Q: The target is a bacterial HEAT repeat domain-containing protein: MNTELAIQFLENHQPMPSDEDLSEKLIQTYDEIRRHFLKVPDKRCISLFLNSFGNIDGFGVYQLVEDVILQFQKEDVIPILIKTLKSDYYSVRYWCAMISANYPSLELLSTLKNLLYEDDFDIKAASLTSLSMYKFEETVEILKKYIEYEIDEELNADAKNILLTFK

The starting nanobody, numbered sequentially like the target, is: EVQLVESGGGLVQAGGSLRLSCAASGSISSALTMGWYRQAPGKQRVVVASITSGGSAIYSNSVKGRFTISRDNAKNTVYLQMNSLKPEDTAVYYCWLLTEDSVWYWGQGTQVTVSS

Modelled complex:
Amino acid sequence: MNTELAIQFLENHQPMPSDEDLSEKLIQTYDEIRRHFLKVPDKRCISLFLNSFGNIDGFGVYQLVEDVILQFQKEDVIPILIKTLKSDYYSVRYWCAMISANYPSLELLSTLKNLLYEDDFDIKAASLTSLSMYKFEETVEILKKYIEYEIDEELNADAKNILLTFK
Amino acid sequence: EVQLVESGGGLVQAGGSLRLSCAASGSISSALTMGWYRQAPGKQRVVVASITSGGSAIYSNSVKGRFTISRDNAKNTVYLQMNSLKPEDTAVYYCWLLTEDSVWYWGQGTQVTVSS
Repeated sequence: MNTELAIQFLENHQPMPSDEDLSEKLIQTYDEIRRHFLKVPDKRCISLFLNSFGNIDGFGVYQLVEDVILQFQKEDVIPILIKTLKSDYYSVRYWCAMISANYPSLELLSTLKNLLYEDDFDIKAASLTSLSMYKFEETVEILKKYIEYEIDEELNADAKNILLTFK
Repeated sequence: EVQLVESGGGLVQAGGSLRLSCAASGSISSALTMGWYRQAPGKQRVVVASITSGGSAIYSNSVKGRFTISRDNAKNTVYLQMNSLKPEDTAVYYCWLLTEDSVWYWGQGTQVTVSS
């Protein structure tokens, strides 16, 4: 695997096809590229991977992408997450919300807060999971307002339970 | 050819429980991720749960709090404990496994039927 070919592959899949249209060969090549950047890190891959997520889970590969991202300094990752959490692509927002659990920061609070008000349960749940790692006073206020808004019993209970861990 | 074989499916009343398991029919390299999806007749397959070798699990919304995925890394075996079953959980459940060598294995499926 060559770094420039790996970059080109990712550039051509922003995002990857949905799992319904995803061939085993295509996701196998994607996983080989993920493994390549684990061995030979290159900052260009951060934005490319974070914008690559197709619907829904890439046959279990998208769960593994955060290992590549975690090799970089948070200062290189957080600005990109701010953008991808606003993506028009559902799976980009979902997987980047999950990855954001690794980057507790005031900079990401606004974008994670906005995800709590989307119509999709799984996006809201992913944002709550990440916010549980964001042990700031500002997060407490975000969760308190969300609890007053959210009518889904499971999400509401999850938010209350998270708030209890902020002691 | 090596295939994954599911077991533990069957007919159960709403509110009941089932435990699915899935193991390879032969020798495979170590698994990175393992999981379950389900497919009801005439519908798209839906992700149920997946788990990494480190034990990190994700669940679809429809099963959170009711289903628990687990794995035995030494046996390359994945389990799905299904509690508080509902008629909408009726489907063929397929396991899958991704190896360290970037090879996917897919199960043949096991029927789960939940009667009201």

All structures and binding effects here are predictions from modelled interfaces, not measurements.

Does S102K, in the nanobody's CDR3, confer improved recognition of the target?

A: No, predicted recognition worsens sharply. S102 hydrogen-bonds to the target's D31 and R35, while the lysine variant has no reliable pose. Lysine could pair with D31, but its length and its charge beside R35 may count against it.

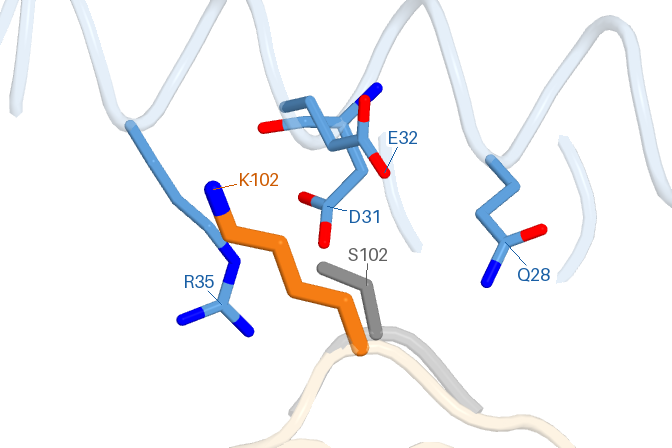
S102K overlaid on the parent pose near D31 and R35, with the old side chain gray, the new one orange and target residues blue. Dashes in these pictures mark polar contacts in a single prediction; only those that persist from model to model count as bonds in the text.

Q: Would the CDR1 variant T33F outcompete the parent sequence?

A: No, it is predicted to lose badly. T33 rests against the target's L64. Phenylalanine suits leucine chemically, so the lack of a dependable pose may reflect too little room for a ring.

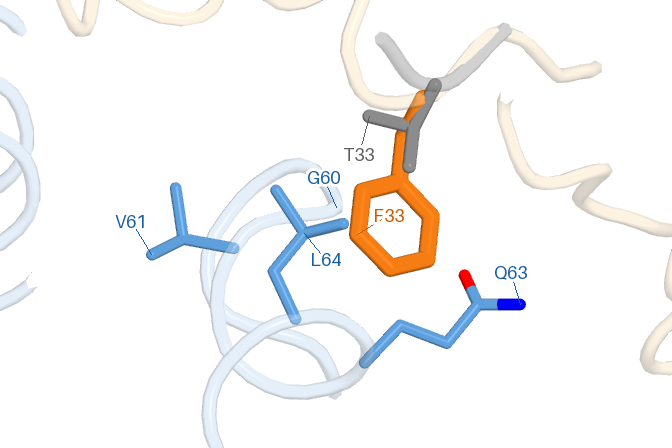
T33F overlaid on the parent pose near target G60, Q63 and L64.

Q: What is the expected binding outcome of I51Y in CDR2?

A: Probably much diminished binding. I51 only grazes the target's Q63, so contacts do not explain why the variant cannot be placed reliably. Tyrosine might disturb the nanobody's own packing.

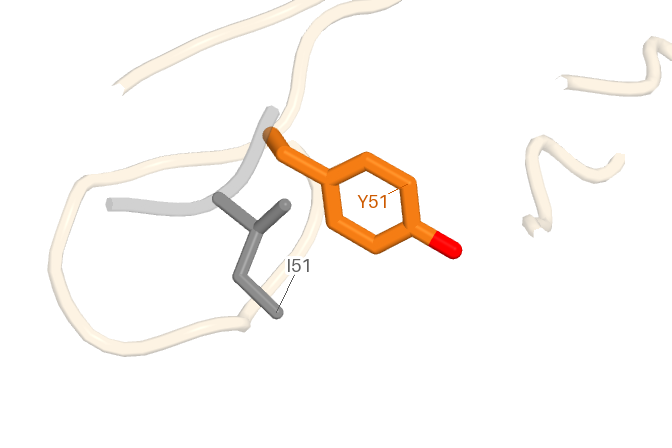
I51Y, with no target residue close enough to draw.

Q: Does T33F/I58R, spanning CDR1 and CDR2, improve recognition?

A: No, modelled recognition is far worse, with no trustworthy pose. In the parent, T33 meets the target's L64 and I58 lies against its Q63 and W95. T33F is already damaging alone, so this says little about arginine.

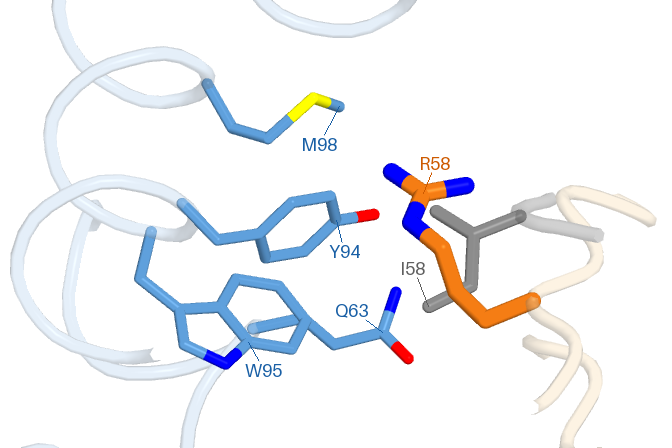
I58R near target Q63, Y94 and W95.

Q: Would L32K, in CDR1, outcompete the parent sequence?

A: No, plausibly it would lose, and its predicted placement is uncertain. L32 makes a nonpolar contact with the target's L64, which a charged side chain probably serves less well.

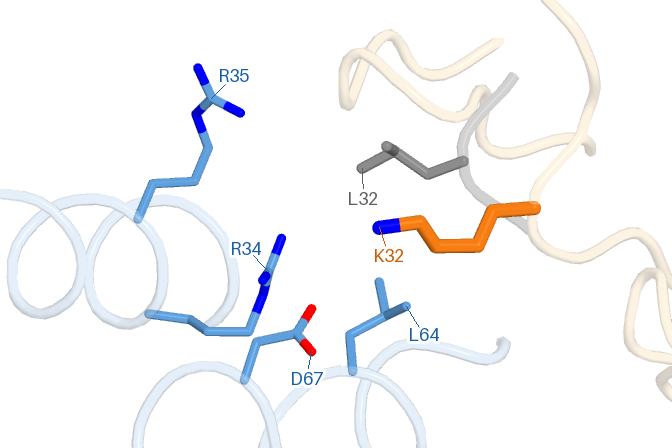
L32K near target R34, R35, L64 and D67.

Q: What binding is expected from W96T/D101S in CDR3?

A: Probably far weaker binding, without a settled pose. W96 covers the target's F59 and G60, whereas D101 only brushes its R35. Losing the large ring is the likelier cause, though the mutations are not separated.

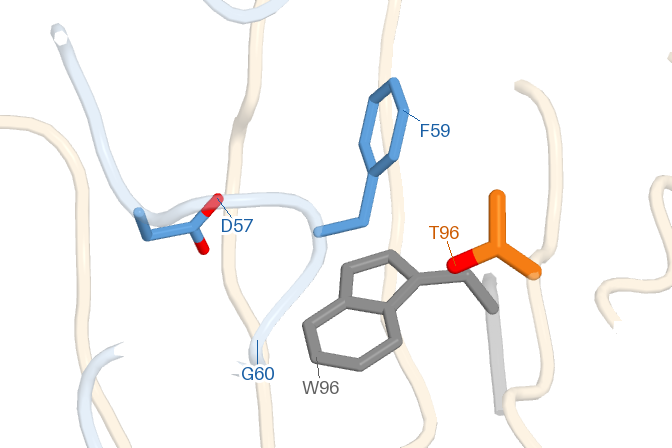
W96T near target D57, F59 and G60.

Q: Does E100S/S102P, also in CDR3, improve recognition?

A: No, predicted recognition falls steeply and no clear pose emerges. E100 makes a backbone hydrogen bond with the target's R35, and S102 bonds to D31 and R35. The pair removes a negative charge near R35, while proline removes a hydroxyl and constrains the loop. Either could matter.

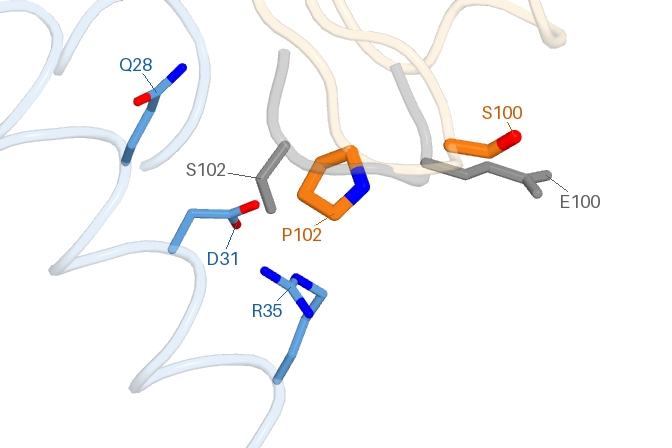
E100S/S102P near target Q28, D31 and R35.

Q: Would L32P/I58N, in CDR1 and CDR2, outcompete the parent sequence?

A: No, it is expected to lose heavily. L32 packs against the target's L64 and I58 against its Q63 and W95, but the variant has no convincing pose. Proline may distort CDR1 and asparagine offers less nonpolar surface; their shares are unknown.

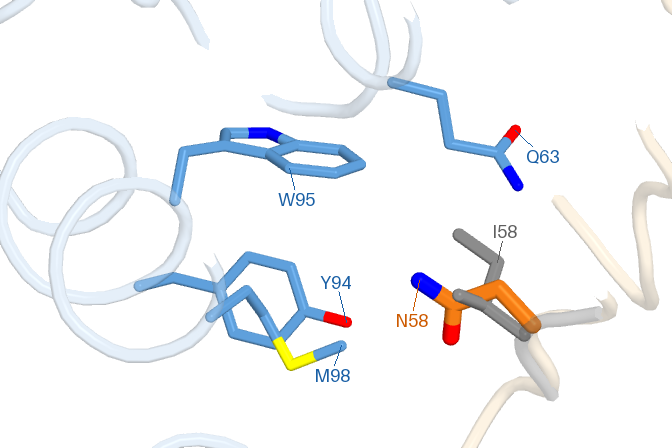
I58N overlaid on the parent pose near target Q63, Y94 and W95.

Q: What is the expected outcome of the CDR3 pair W96L/S102D?

A: Probably much diminished binding, with the pose unresolved. Leucine offers the target's F59 and G60 less surface than W96 does. Aspartate could attract the target's R35 but repel its D31, both partners of S102. Neither mutation can be blamed alone.

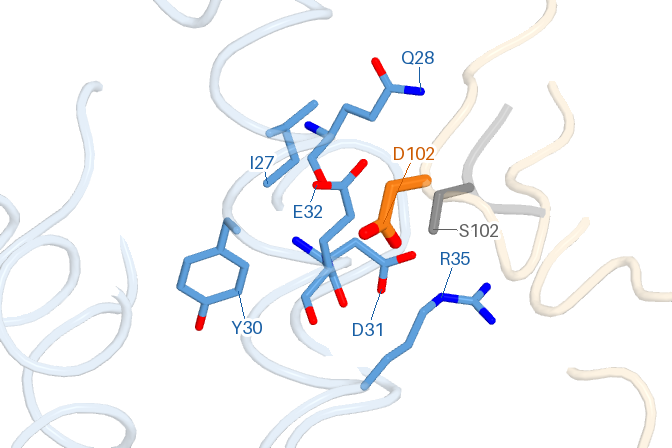
S102D overlaid on the parent pose near target D31, E32 and R35.

Q: Does S50R, in CDR2, improve recognition?

A: No, computed recognition worsens greatly. S50 hydrogen-bonds to the target's Q63, and the arginine variant finds no credible pose. A long, charged side chain may be hard to accommodate here.

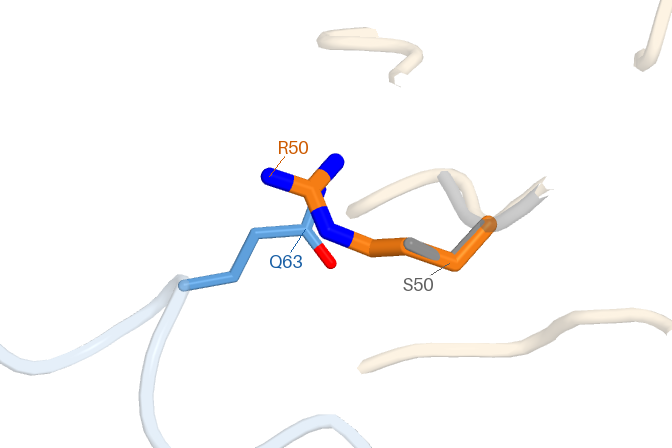
S50R overlaid on the parent pose beside target Q63.

Q: Would T33Y, in CDR1, outcompete the parent sequence?

A: No, it is predicted to fall far behind, without a reliable pose. Tyrosine fares like phenylalanine, reinforcing the inference that the space T33 occupies beside the target's L64 is too tight for a ring.

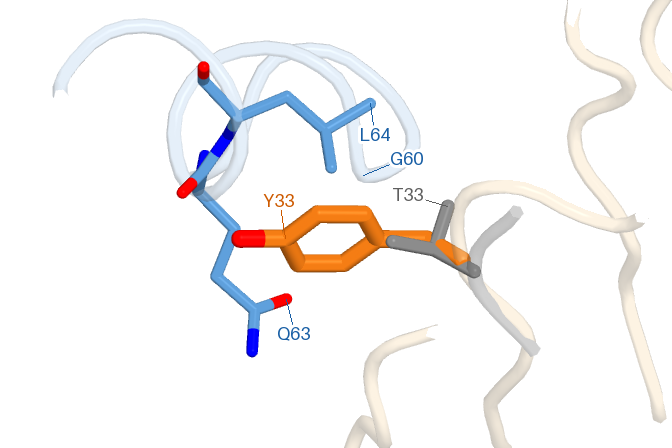
T33Y overlaid on the parent pose near target G60, Q63 and L64.

Q: What binding is expected from S50Y in CDR2?

A: Probably unchanged binding, so the parent stays. The serine's bond to the target's Q63 gives way to a tyrosine that bonds to D57 and lies against D57 and G60. Gains elsewhere, including the nanobody's Y37 and W96 engaging target F59, seem to offset losses such as its I58 leaving target W95. Bulk alone therefore does not explain the S50R result.

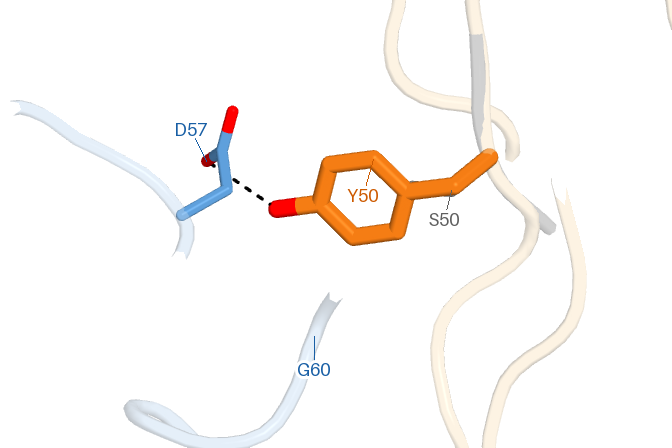
S50Y near target D57 and G60, with the old binder overlaid on the new pose.

Q: Does E100R, in CDR3, improve recognition?

A: No, predicted recognition is much poorer, and the pose is indeterminate. E100's hydrogen bond with the target's R35 involves backbone, so it need not depend on glutamate. Placing another positive charge beside R35 is a plausible cause.

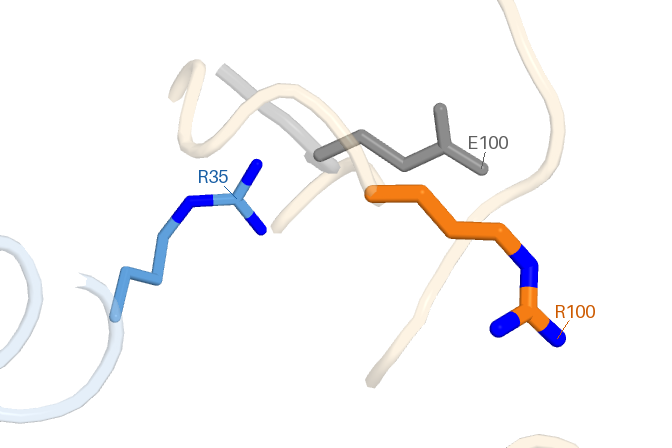
E100R beside target R35.

Q: Would I58A, in CDR2, outcompete the parent sequence?

A: Plausibly not; they look evenly matched in the prediction, and the parent stays. Alanine gives up packing against the target's Q63 and W95 and only skims D57. The nanobody's V47 gains contact with target F59, while its S102 and W104 lose bonds to D31 and the F59 backbone. The isoleucine seems dispensable.

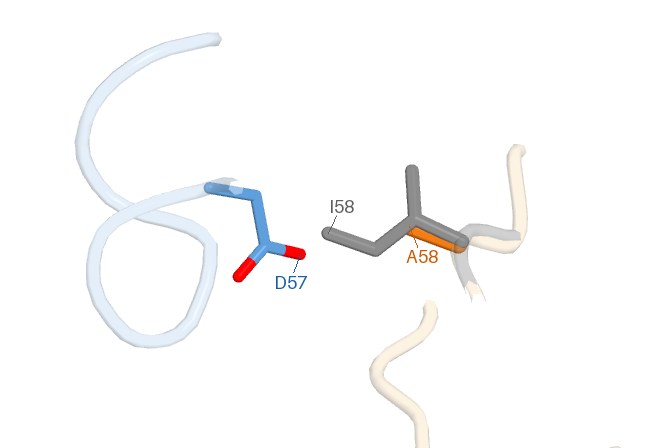
I58A near target D57, with the old binder overlaid on the new pose.

Q: What is the expected binding outcome of T52I in CDR2?

A: Probably greatly improved binding, and this becomes the parent sequence. Threonine scarcely reaches the target's Q63 and L64, whereas isoleucine packs against Q63, perhaps fitting the nonpolar stretch of that side chain.

The nanobody's T33 and R45 also gain bonds to the target backbone at F59 and D19. Its W96 leaves G60, and its S102 and W104 lose bonds to D31 and the F59 backbone. The benefit may thus come partly from resettling the wider interface.

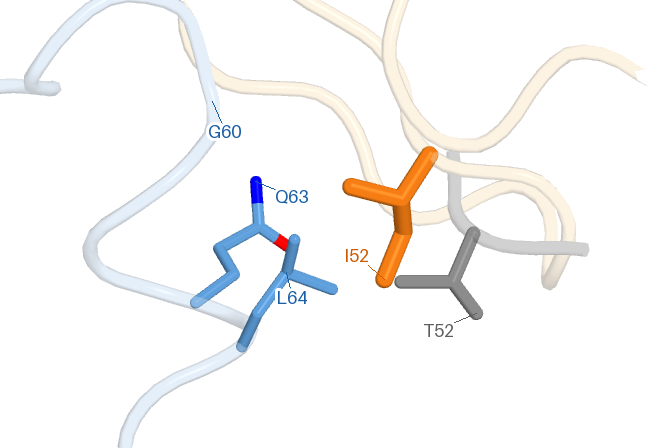
T52I near target G60, Q63 and L64.

Q: Does adding T33V/I58R, in CDR1 and CDR2, improve recognition?

A: Yes, predicted recognition improves, and both mutations join T52I in the parent sequence. Valine, similar in size to threonine, keeps the packing against the target's G60 and L64 but loses the bond to the F59 backbone.

Where I58 met the target's Q63 and W95, arginine lies along I56, Y94 and W95, forms a salt bridge with D57 and hydrogen-bonds to Y94. Its long stem and charged tip suit this aromatic and acidic patch, although neither mutation is tested alone.

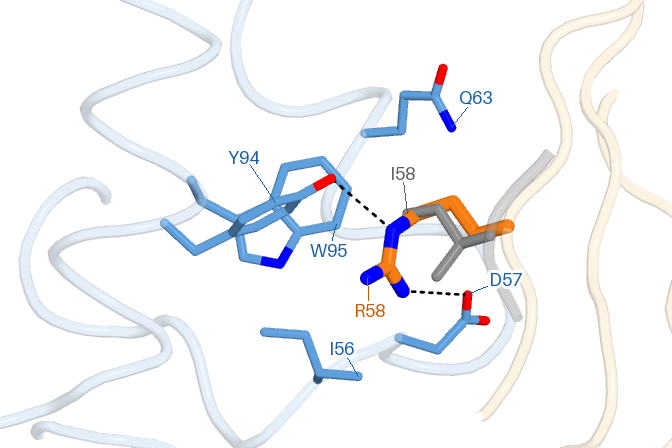
I58R near target I56, D57, Y94 and W95.

Q: Would the CDR2 variant I52Q/R58M outcompete this parent sequence?

A: No, it is predicted to lose. Glutamine keeps the contact with the target's Q63, adds a hydrogen bond to it and reaches L64. Methionine lies against Q63 and W95 but gives up arginine's links to I56, D57 and Y94.

The pose shifts too: the nanobody's S50 regains target Q63, while its V33 and Y37 leave G60 and F59, among other changes. The lost salt bridge may matter, but the mutations' effects cannot be separated.

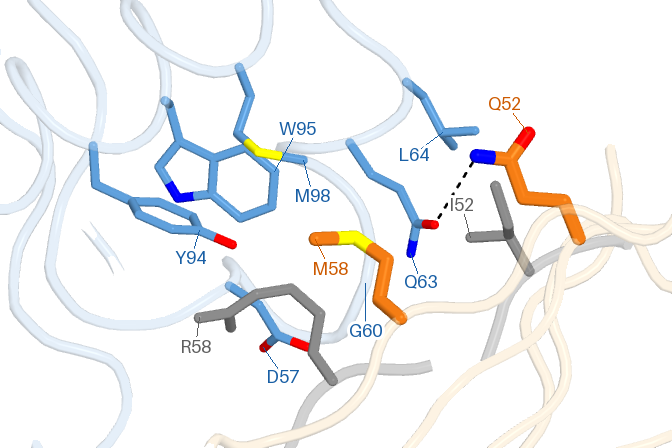
I52Q/R58M near target D57, Q63, L64, Y94 and W95.

Q: What binding is expected from W96R/D101F in CDR3?

A: Probably far weaker binding, with no dependable pose. In the parent, W96 packs against the target's F59 and bonds to its backbone, while D101 has no steady partner. A charge replacing the ring beside F59 seems the likelier problem, though phenylalanine could also alter the loop.

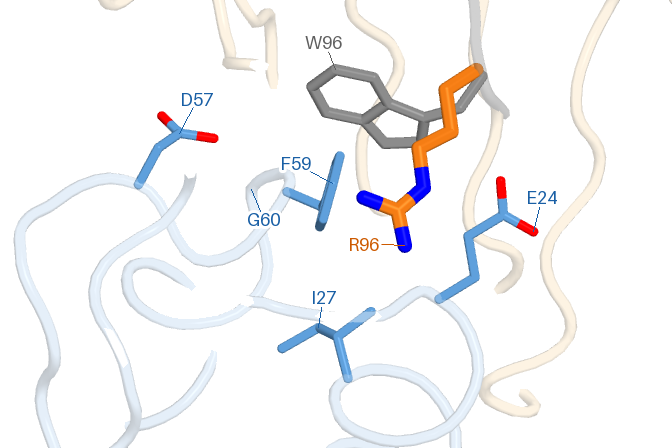
W96R overlaid on the parent pose near target D57, F59 and G60.

Q: Which design is best overall?

A: T33V/T52I/I58R has a confidently modelled interface and is predicted to bind far better than the start: EVQLVESGGGLVQAGGSLRLSCAASGSISSALVMGWYRQAPGKQRVVVASIISGGSARYSNSVKGRFTISRDNAKNTVYLQMNSLKPEDTAVYYCWLLTEDSVWYWGQGTQVTVSS

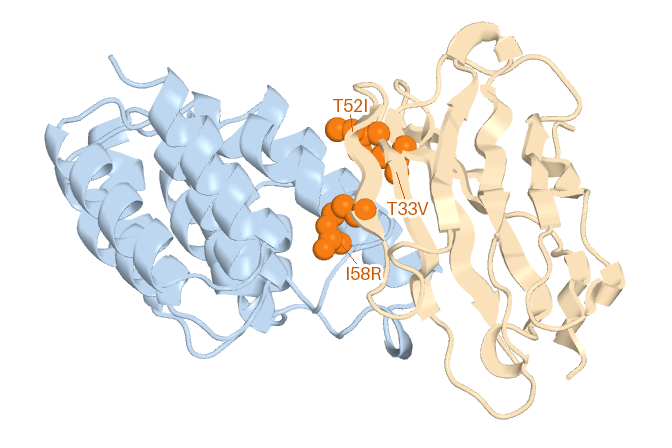
The final complex, with the target pale blue, the nanobody pale orange and the mutated side chains as orange spheres.

Q: What does this target want from a binder?

A: The predictions favor surrounding the target's F59 with large or nonpolar side chains: the nanobody's Y37, R45, V47, W96, W104 and W106, several of them framework residues. W104 and W106 also reach the target helix bearing I27.

Around the target's G60, Q63 and L64, they favor aliphatic residues: L32, a compact V33 and I52, the only mutation shown to help by itself. The nanobody's R58 suits target D57, Y94 and W95, though its benefit is seen only alongside V33 and I52. Other polar links join the nanobody's S50, K64 and S102 to target D57, D122 and R35, respectively.

The predictions disfavor rings at nanobody position 33, tyrosine at 51, and positive charges at 32, 50, 100 and 102. They also favor keeping W96, although every replacement comes with a second mutation.